# Fitting a nanobody to a DUF4258 protein

A surface that mixes oily and charged groups poses an awkward chemical problem. Covering hydrocarbon is usually favorable, but stripping water from a neighboring charge is costly unless that charge finds a partner. The site on this target, a bacterial DUF4258 domain-containing protein, had just such a mixture, with leucines and isoleucines lying among glutamates and a lysine.

Target sequence: MKHTHYFETDVLHRRPEIKLEWLEEAILYPDKKAVQENGRIRFWKWIDEAQKYLRVITLEDGETIHNAFFDRGFKR

Starting binder, a 120-residue nanobody: DVQLVESGGGLVQAGGSLGLSCAASGTTFGNALIGWYRQAPGKQREMVATSFMSILIRYADSAKGRFTISRDNAKNTVYLQMNSLKPEDTAVYYCNYKAQRDGLGVVEYWGQGTQVTVSS

Here is the predicted structure of the unmutated complex.
Amino acid sequence: MKHTHYFETDVLHRRPEIKLEWLEEAILYPDKKAVQENGRIRFWKWIDEAQKYLRVITLEDGETIHNAFFDRGFKR
Amino acid sequence: DVQLVESGGGLVQAGGSLGLSCAASGTTFGNALIGWYRQAPGKQREMVATSFMSILIRYADSAKGRFTISRDNAKNTVYLQMNSLKPEDTAVYYCNYKAQRDGLGVVEYWGQGTQVTVSS
Repeated sequence: MKHTHYFETDVLHRRPEIKLEWLEEAILYPDKKAVQENGRIRFWKWIDEAQKYLRVITLEDGETIHNAFFDRGFKR
Repeated sequence: DVQLVESGGGLVQAGGSLGLSCAASGTTFGNALIGWYRQAPGKQREMVATSFMSILIRYADSAKGRFTISRDNAKNTVYLQMNSLKPEDTAVYYCNYKAQRDGLGVVEYWGQGTQVTVSS
């Protein structure tokens, strides 16, 4: 998946504290999942190591990771 | 609907090499966690290698430096190249697929397995 290499480089550069394992956990075992109006998909996962919720966003295909960051405003 | 078929197992002498493949039908690999597990007689099934979206690859300590997982999403096939094989690697090797499906949570599929026997 060619977008994966681009996203990995870009996300890791901007947010070096985010581990790839956390992306896997959020996509496979989300605490919450929501489809946006534009078709993008949001995944939230509590990350014990960081004591924060991680939000992962994919494009409408559900296969291309668009962004990932810690979501301080998310409440379960 | 989803089927995983392993191939490439066989008998090989210690120090030798084998390449395993696992072809999937009824799904795509996309955002899936794909992996190889093995089970020796009398032992629990254990992870050998996994690949998430071709960007996160993990190996069991016993496999590091000797085994290589790879995948070809266009062919829906995952591979395990095994080098420097030891008798301890003797086991049935299973392909595993995990993915999030809307409304179903995580779905998981296993192949039927392929026997690898390493003689001394």

Every structure and binding effect described here was computed, not measured. Numbering runs sequentially along each chain, with no antibody scheme. All changes were made in the nanobody's binding loops: CDR1, CDR2 and CDR3.

## 1. F52W/M53I

In the binder's CDR2, F52 rested against the target's helical residues L23, E24 and I27, while M53 touched target I65. The prediction for F52W/M53I was reduced affinity relative to the starting design, which stayed in place. No reliable bound structure emerged, so the contacts offered no explanation.

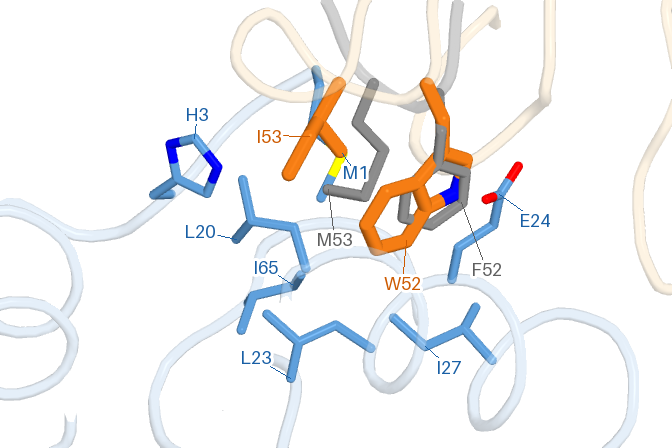
F52W/M53I near target L23, E24, I27 and I65, with old side chains in gray, new ones in orange and target residues in blue. Only one of the repeated predictions is pictured each time, with dashes for its possible hydrogen bonds; the text counts only contacts that most of the models share.

## 2. T28M/F52R/K98L/A99I

The binder's helix-facing F52 became arginine. Also changed were T28, which grazed target E63, and K98 and A99, which grazed target L28. Predicted affinity was lower than that of the starting design. The complex was uncertain; a charge among the helix's hydrocarbon groups may have been costly, though the other changes could have contributed.

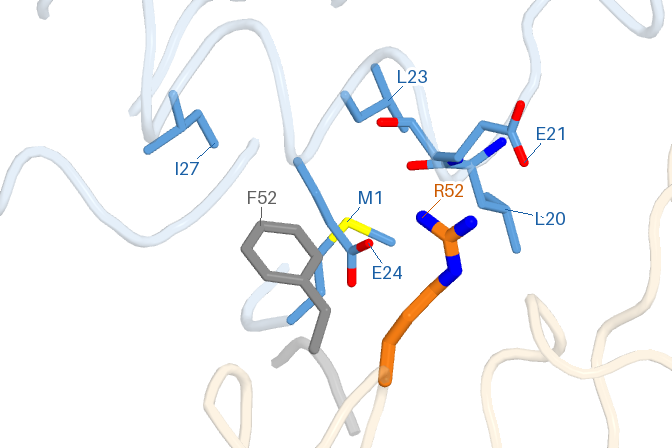
F52R beside target L20, L23, E24 and I27.

## 3. N31L/I55L/D102I/V106L

Binder N31 hydrogen-bonded to the backbone of target G62 and touched E63, while binder D102 formed a salt bridge with target K33. Binder I55 skimmed target E8 and L20, and binder V106 lay against target L28 and Y29. Changing all four appeared to improve predicted binding greatly, making this the best design so far.

L31 now nestled against target I27, T58, E63 and I65. L55 settled onto target E8 and L20, I102 reached target I41, and L106 kept target Y29. Binder Q100 gained a hydrogen bond to the backbone of target L28, and the backbone of binder R101 gained one to target K33. Added nonpolar burial and these bonds probably outweighed the lost polar contacts, but no single change could be credited. All four were carried forward.

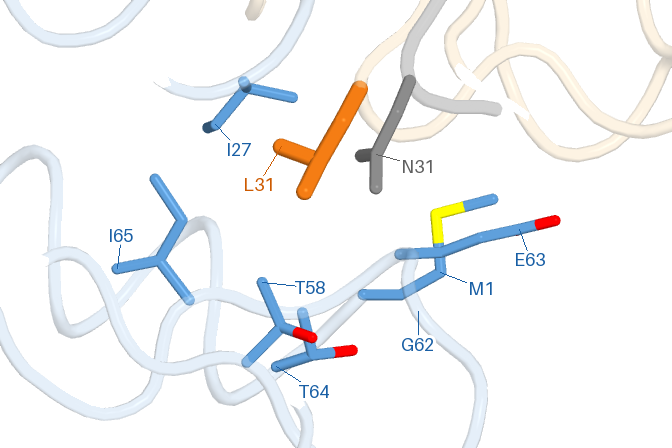
N31L among target I27, T58, G62, E63 and I65.

## 4. G30I/L56E/A99I/L106V

Binder L56 lay across target L20, E21 and E24, and L106 met target Y29. Binder G30 and A99 only brushed target E63 and L28, respectively. With these changes swapped in, the nanobody ended up a much weaker predicted binder than variant 3. Its placement was unresolved. Repulsion between the new glutamate and the target's glutamates was one plausible cause.

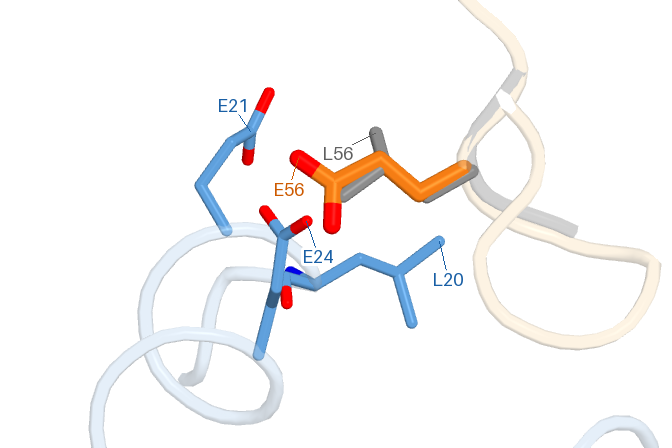
L56E near target L20, E21 and E24, with the variant laid onto the earlier design's pose.

## 5. F52W

Tryptophan was tried again, this time alone, where binder F52 contacted target L23, E24 and I27. The variant's modelled binding outperformed the best design so far, and W52 was kept.

The larger ring touched the same residues, while binder L56 lost contact with target L20. Tryptophan probably covered this stretch of helix more fully. Variant 1 had included the same change, but with a companion and in a different background.

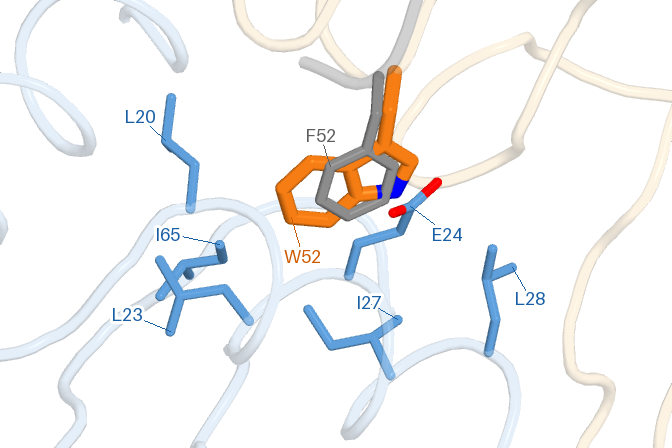
F52W beside target L23, E24 and I27.

## 6. F29K/G30Y/W52H/M53K

Binder F29 and G30 sat at the fringe of target E63, W52 covered the helix, and M53 touched target E8 and I65. The computed verdict on replacing them was a large loss of affinity against variant 5. No dependable complex was found. A smaller, more polar ring followed by a lysine may have suited the nonpolar patch poorly.

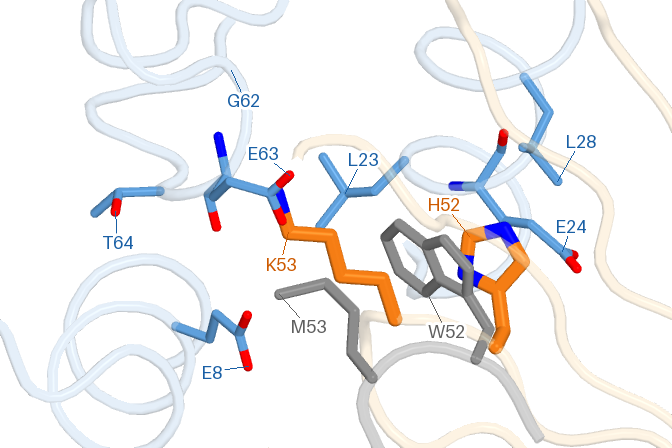
W52H/M53K near target E8, L23 and E24, superimposed on the earlier design's pose.

## 7. L31Y/L55R/L56H/G105K

Three binder leucines were replaced: L31 on target I27, E63 and I65, L55 on target E8 and L20, and L56 on target E21 and E24. Binder G105, just within reach of target K33, became lysine. Predicted affinity was far lower than for the best design so far. The geometry was uncertain, but trading several leucines for more polar groups plausibly spoiled the fit.

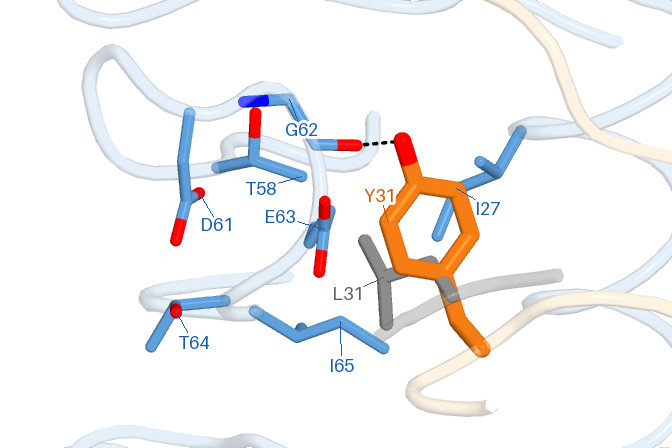
L31Y among target I27, T58, E63 and I65.

## 8. F29W/L33M/L56I/L106D

Binder F29 grazed target E63, L33 touched target L28, L56 met target E21 and E24, and L106 leaned on target Y29. Together, the changes appeared to impair modelled binding severely, and no clear pose emerged. Aspartate seemed a poor substitute for leucine against an aromatic ring, although its effect was not isolated.

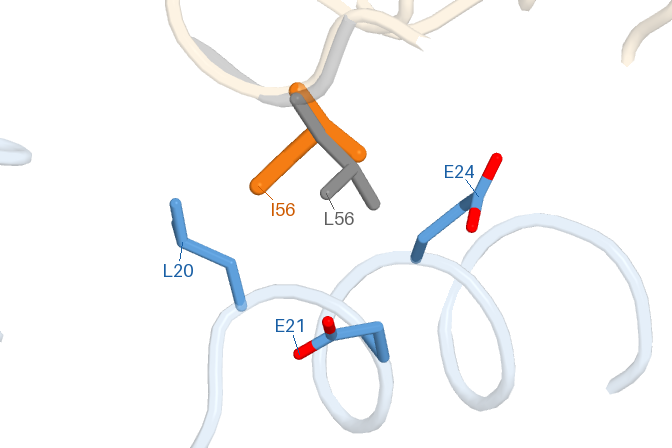
L56I near target L20, E21 and E24, overlaid on the earlier design's pose.

## 9. W52M

A flexible methionine replaced binder W52 over target L23, E24 and I27. The swap left a much weaker predicted binder than variant 5.

M52 touched target E24 and L28 but no longer L23 or I27. Binder L33 picked up target E24 and binder L56 regained target L20, apparently without compensating. Hydrophobicity alone seemed insufficient here; a broad, rigid ring probably mattered too.

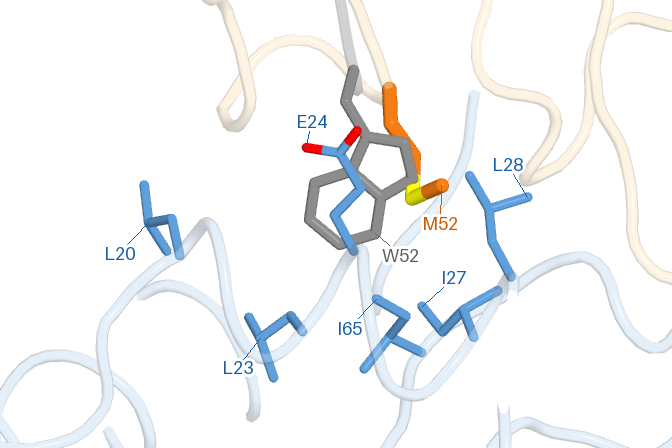
W52M beside target L23, E24, I27 and L28.

## 10. Q100N

In CDR3, binder Q100 lay against target L28, P30 and K33, hydrogen-bonding to K33 and the L28 backbone. The Q100N variant's predicted binding roughly paralleled the best design so far. Asparagine preserved all those contacts, suggesting that a shorter amide could do the same job. Q100 was retained.

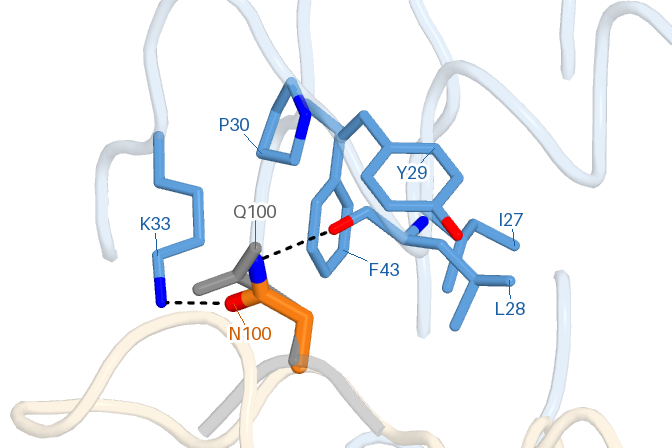
Q100N near target L28, P30 and K33.

## 11. T28S/F29I/L55N/L56F

Binder T28 by now hydrogen-bonded to target E63, which binder F29 only skimmed. Binder L55 covered target E8 and L20, and L56 met target E21 and E24. This set was predicted to be strongly affinity-reducing. With no trustworthy structure, lost nonpolar contact at position 55 and crowding at 56 remained only guesses.

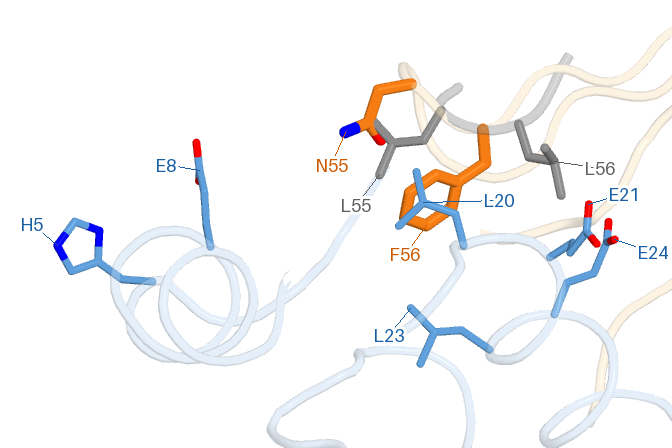
L55N/L56F near target E8, L20, E21 and E24.

## 12. L31G/Q100V/I102L/G105R

Binder L31 sat against target I27, E63 and I65. In CDR3, Q100 hydrogen-bonded to target L28 and K33, I102 touched target I41, and G105 brushed target K33. Computed affinity came out far lower than for variant 5, with no settled pose. Glycine removed a whole side chain and valine removed an amide, either of which might have hurt.

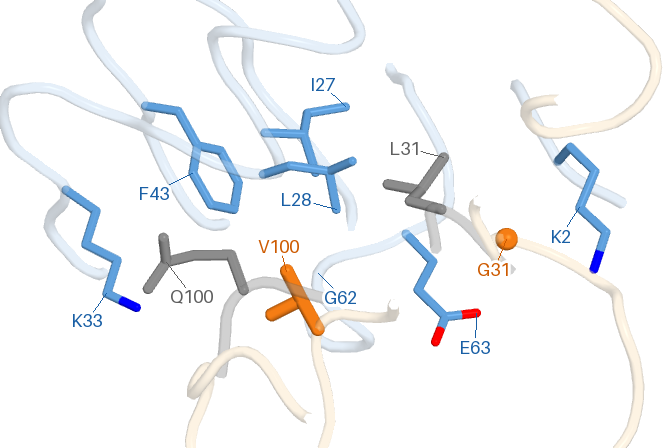
L31G/Q100V with target I27, L28, K33 and E63.

## 13. W52Y/K98L

Binder W52 covered target L23, E24 and I27, while K98 made only glancing contact with target L28 and Y29. W52Y/K98L appeared to weaken predicted binding sharply. The complex could not be placed reliably. Tyrosine's hydroxyl may have been unwelcome on the patch, or K98 may have supported the shape of CDR3.

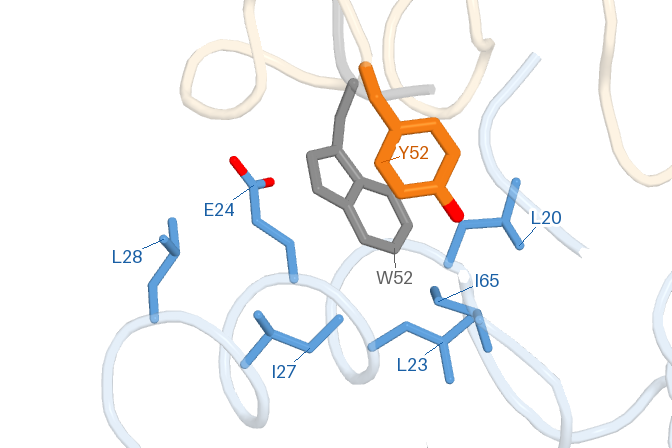
W52Y beside target L23, E24 and I27.

## 14. L56I

Binder L56, resting on target E21 and E24, was exchanged for its isomer. The resulting nanobody was expected to bind much like the best design so far, and the change was not kept. I56 held both contacts and added target L20. Either branching pattern seemed acceptable, so L56I alone was unlikely to explain variant 8.

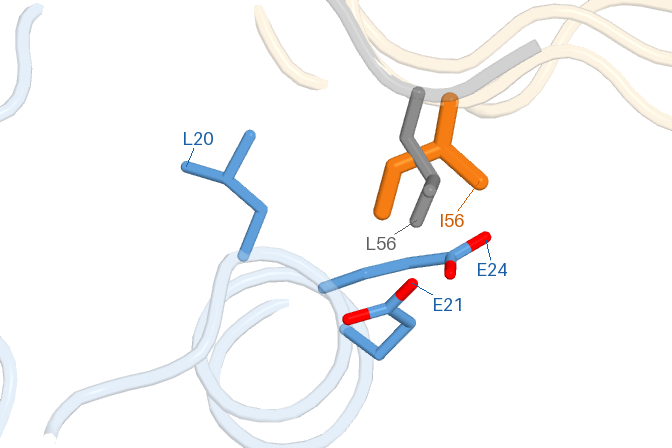
L56I against target L20, E21 and E24.

## 15. M53I/G103V

Binder M53 contacted target E8 and I65, and G103 lightly brushed target K33. In predicted binding, M53I/G103V outperformed variant 5, and both changes were carried forward.

I53 lay against target Y6 and F7, plausible partners for a branched hydrocarbon. V103 made no consistent contact, but neighboring I102 gained a backbone hydrogen bond to target K33 and touched target V35. Binder L55 lost target E8. The benefit could have come from the new aromatic contacts, a repositioned CDR3 or both.

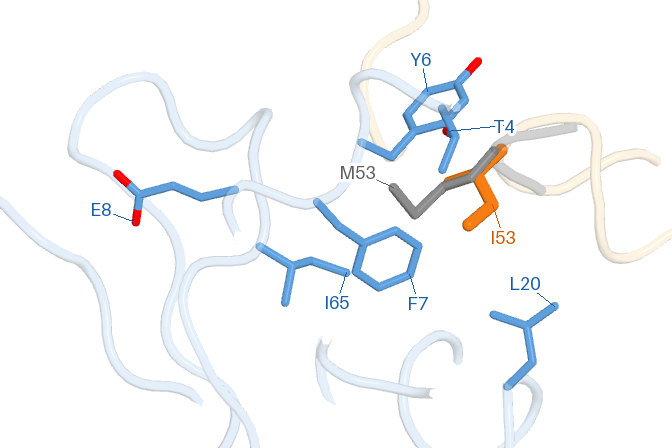
M53I near target Y6, F7, E8 and I65.

## 16. L56A

In the updated design, binder L56 spanned target L20, E21 and E24. Trimming it to alanine was predicted to reduce affinity relative to variant 15. A56 reached only target L20, suggesting that a longer side chain was useful for covering the hydrocarbon stems of the glutamates.

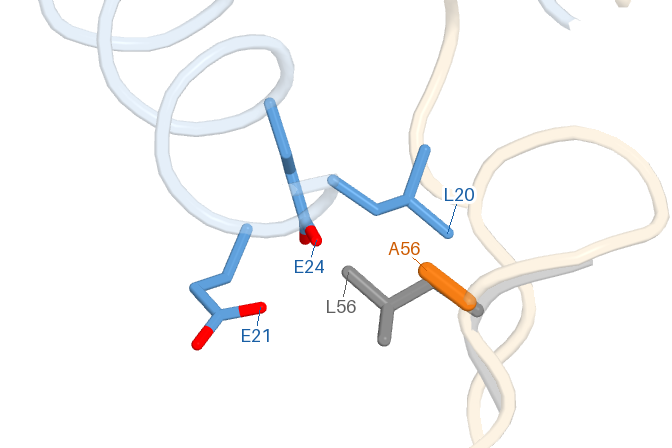
L56A against target L20, E21 and E24.

## 17. G30N/L33T/I102F/L106S

Binder G30 skirted target Y6 and E63, while L33 and L106 touched target L28 and Y29, respectively. Binder I102 lay on target V35 and I41, its backbone bonded to target K33. Modelled affinity was far lower than for the best design so far, and no convincing pose emerged. Replacing leucines with small polar groups may have cost burial, and phenylalanine may have crowded the target's strands.

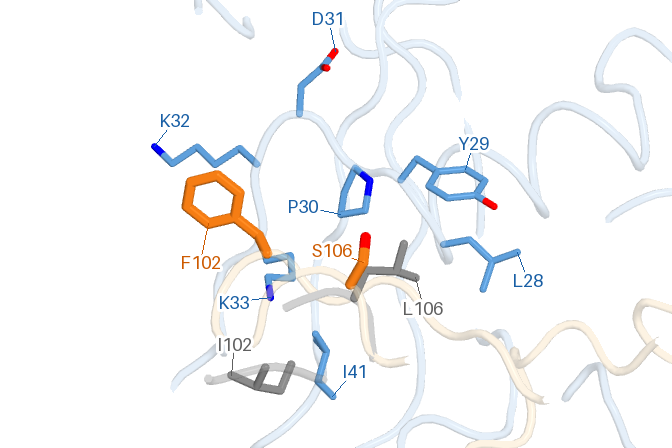
I102F/L106S near target Y29, K33 and I41, laid onto the earlier design's pose.

## 18. W52Q

Binder W52 now touched target L20 as well as L23, E24 and I27. W52Q appeared to impair predicted binding greatly. The new contacts could not be determined, but this lone change suggested that a polar amide was no substitute for the broad ring.

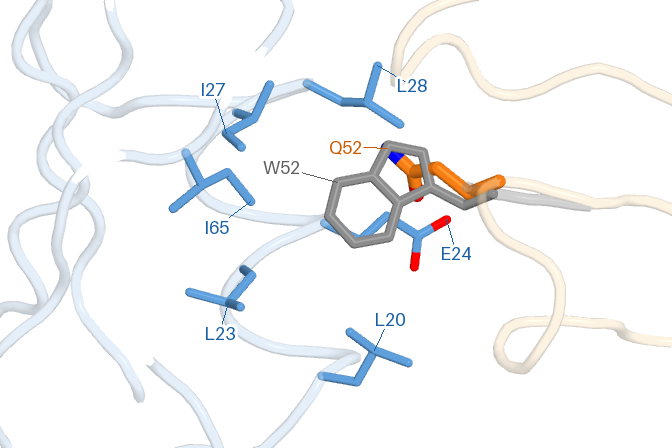
W52Q beside target L20, L23, E24 and I27.

## 19. W52F

Binder W52, on target L20, L23, E24 and I27, was returned to the original phenylalanine. The swap produced a weaker predicted binder than variant 15. F52 lost target L20 and kept the rest, supporting the inference from variant 5 that the larger ring covered the helix better.

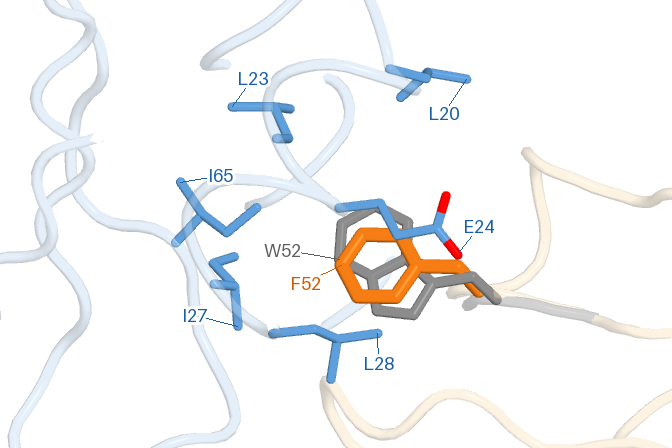
W52F beside target L20, L23, E24 and I27.

## What this target wants from a binder

The best design overall was variant 15, carrying N31L/F52W/M53I/I55L/D102I/G103V/V106L. It was predicted to bind far better than the start, with a confidently modelled interface.

Final sequence: DVQLVESGGGLVQAGGSLGLSCAASGTTFGLALIGWYRQAPGKQREMVATSWISLLIRYADSAKGRFTISRDNAKNTVYLQMNSLKPEDTAVYYCNYKAQRIVLGLVEYWGQGTQVTVSS

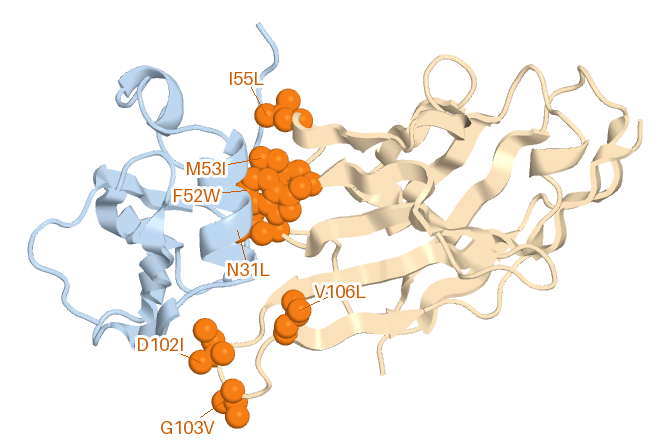
The final complex, with the target in pale blue, the binder in pale orange and side chains that differ from the start as orange spheres.

The predictions most clearly favored a large aromatic side chain at binder position 52, over target L20, L23, E24 and I27. Tryptophan beat phenylalanine in both direct comparisons, while methionine and glutamine fell far behind. Binder position 56, on the same helix, accepted leucine or isoleucine but fared worse with alanine.

Around that center, the favored design placed branched hydrocarbons on nonpolar patches: L31 on target I27 and I65, L33 on target L28, I53 on target Y6 and F7, I102 on target V35 and I41, and L106 on target Y29. These positions were changed only in groups, so their individual importance was less certain.

Polar groups had specific partners. Binder R58 formed a salt bridge with target E24, T28 hydrogen-bonded to target E63, and S54 and framework N73 bonded to target Y6. Either glutamine or asparagine served at binder position 100, bonding to target K33 and the L28 backbone, and the adjacent CDR3 backbone also held K33.

The predictions argued against shrinking the helix-facing side chains, and against sets of changes that put polar or charged groups in place of hydrophobic contacts. They also depended on context: F52W/M53I lowered predicted binding in the starting nanobody, yet both changes belonged to the best design. Overall, they favored a broad ring on the helix, branched hydrocarbons around it and well-paired polar groups at the edges.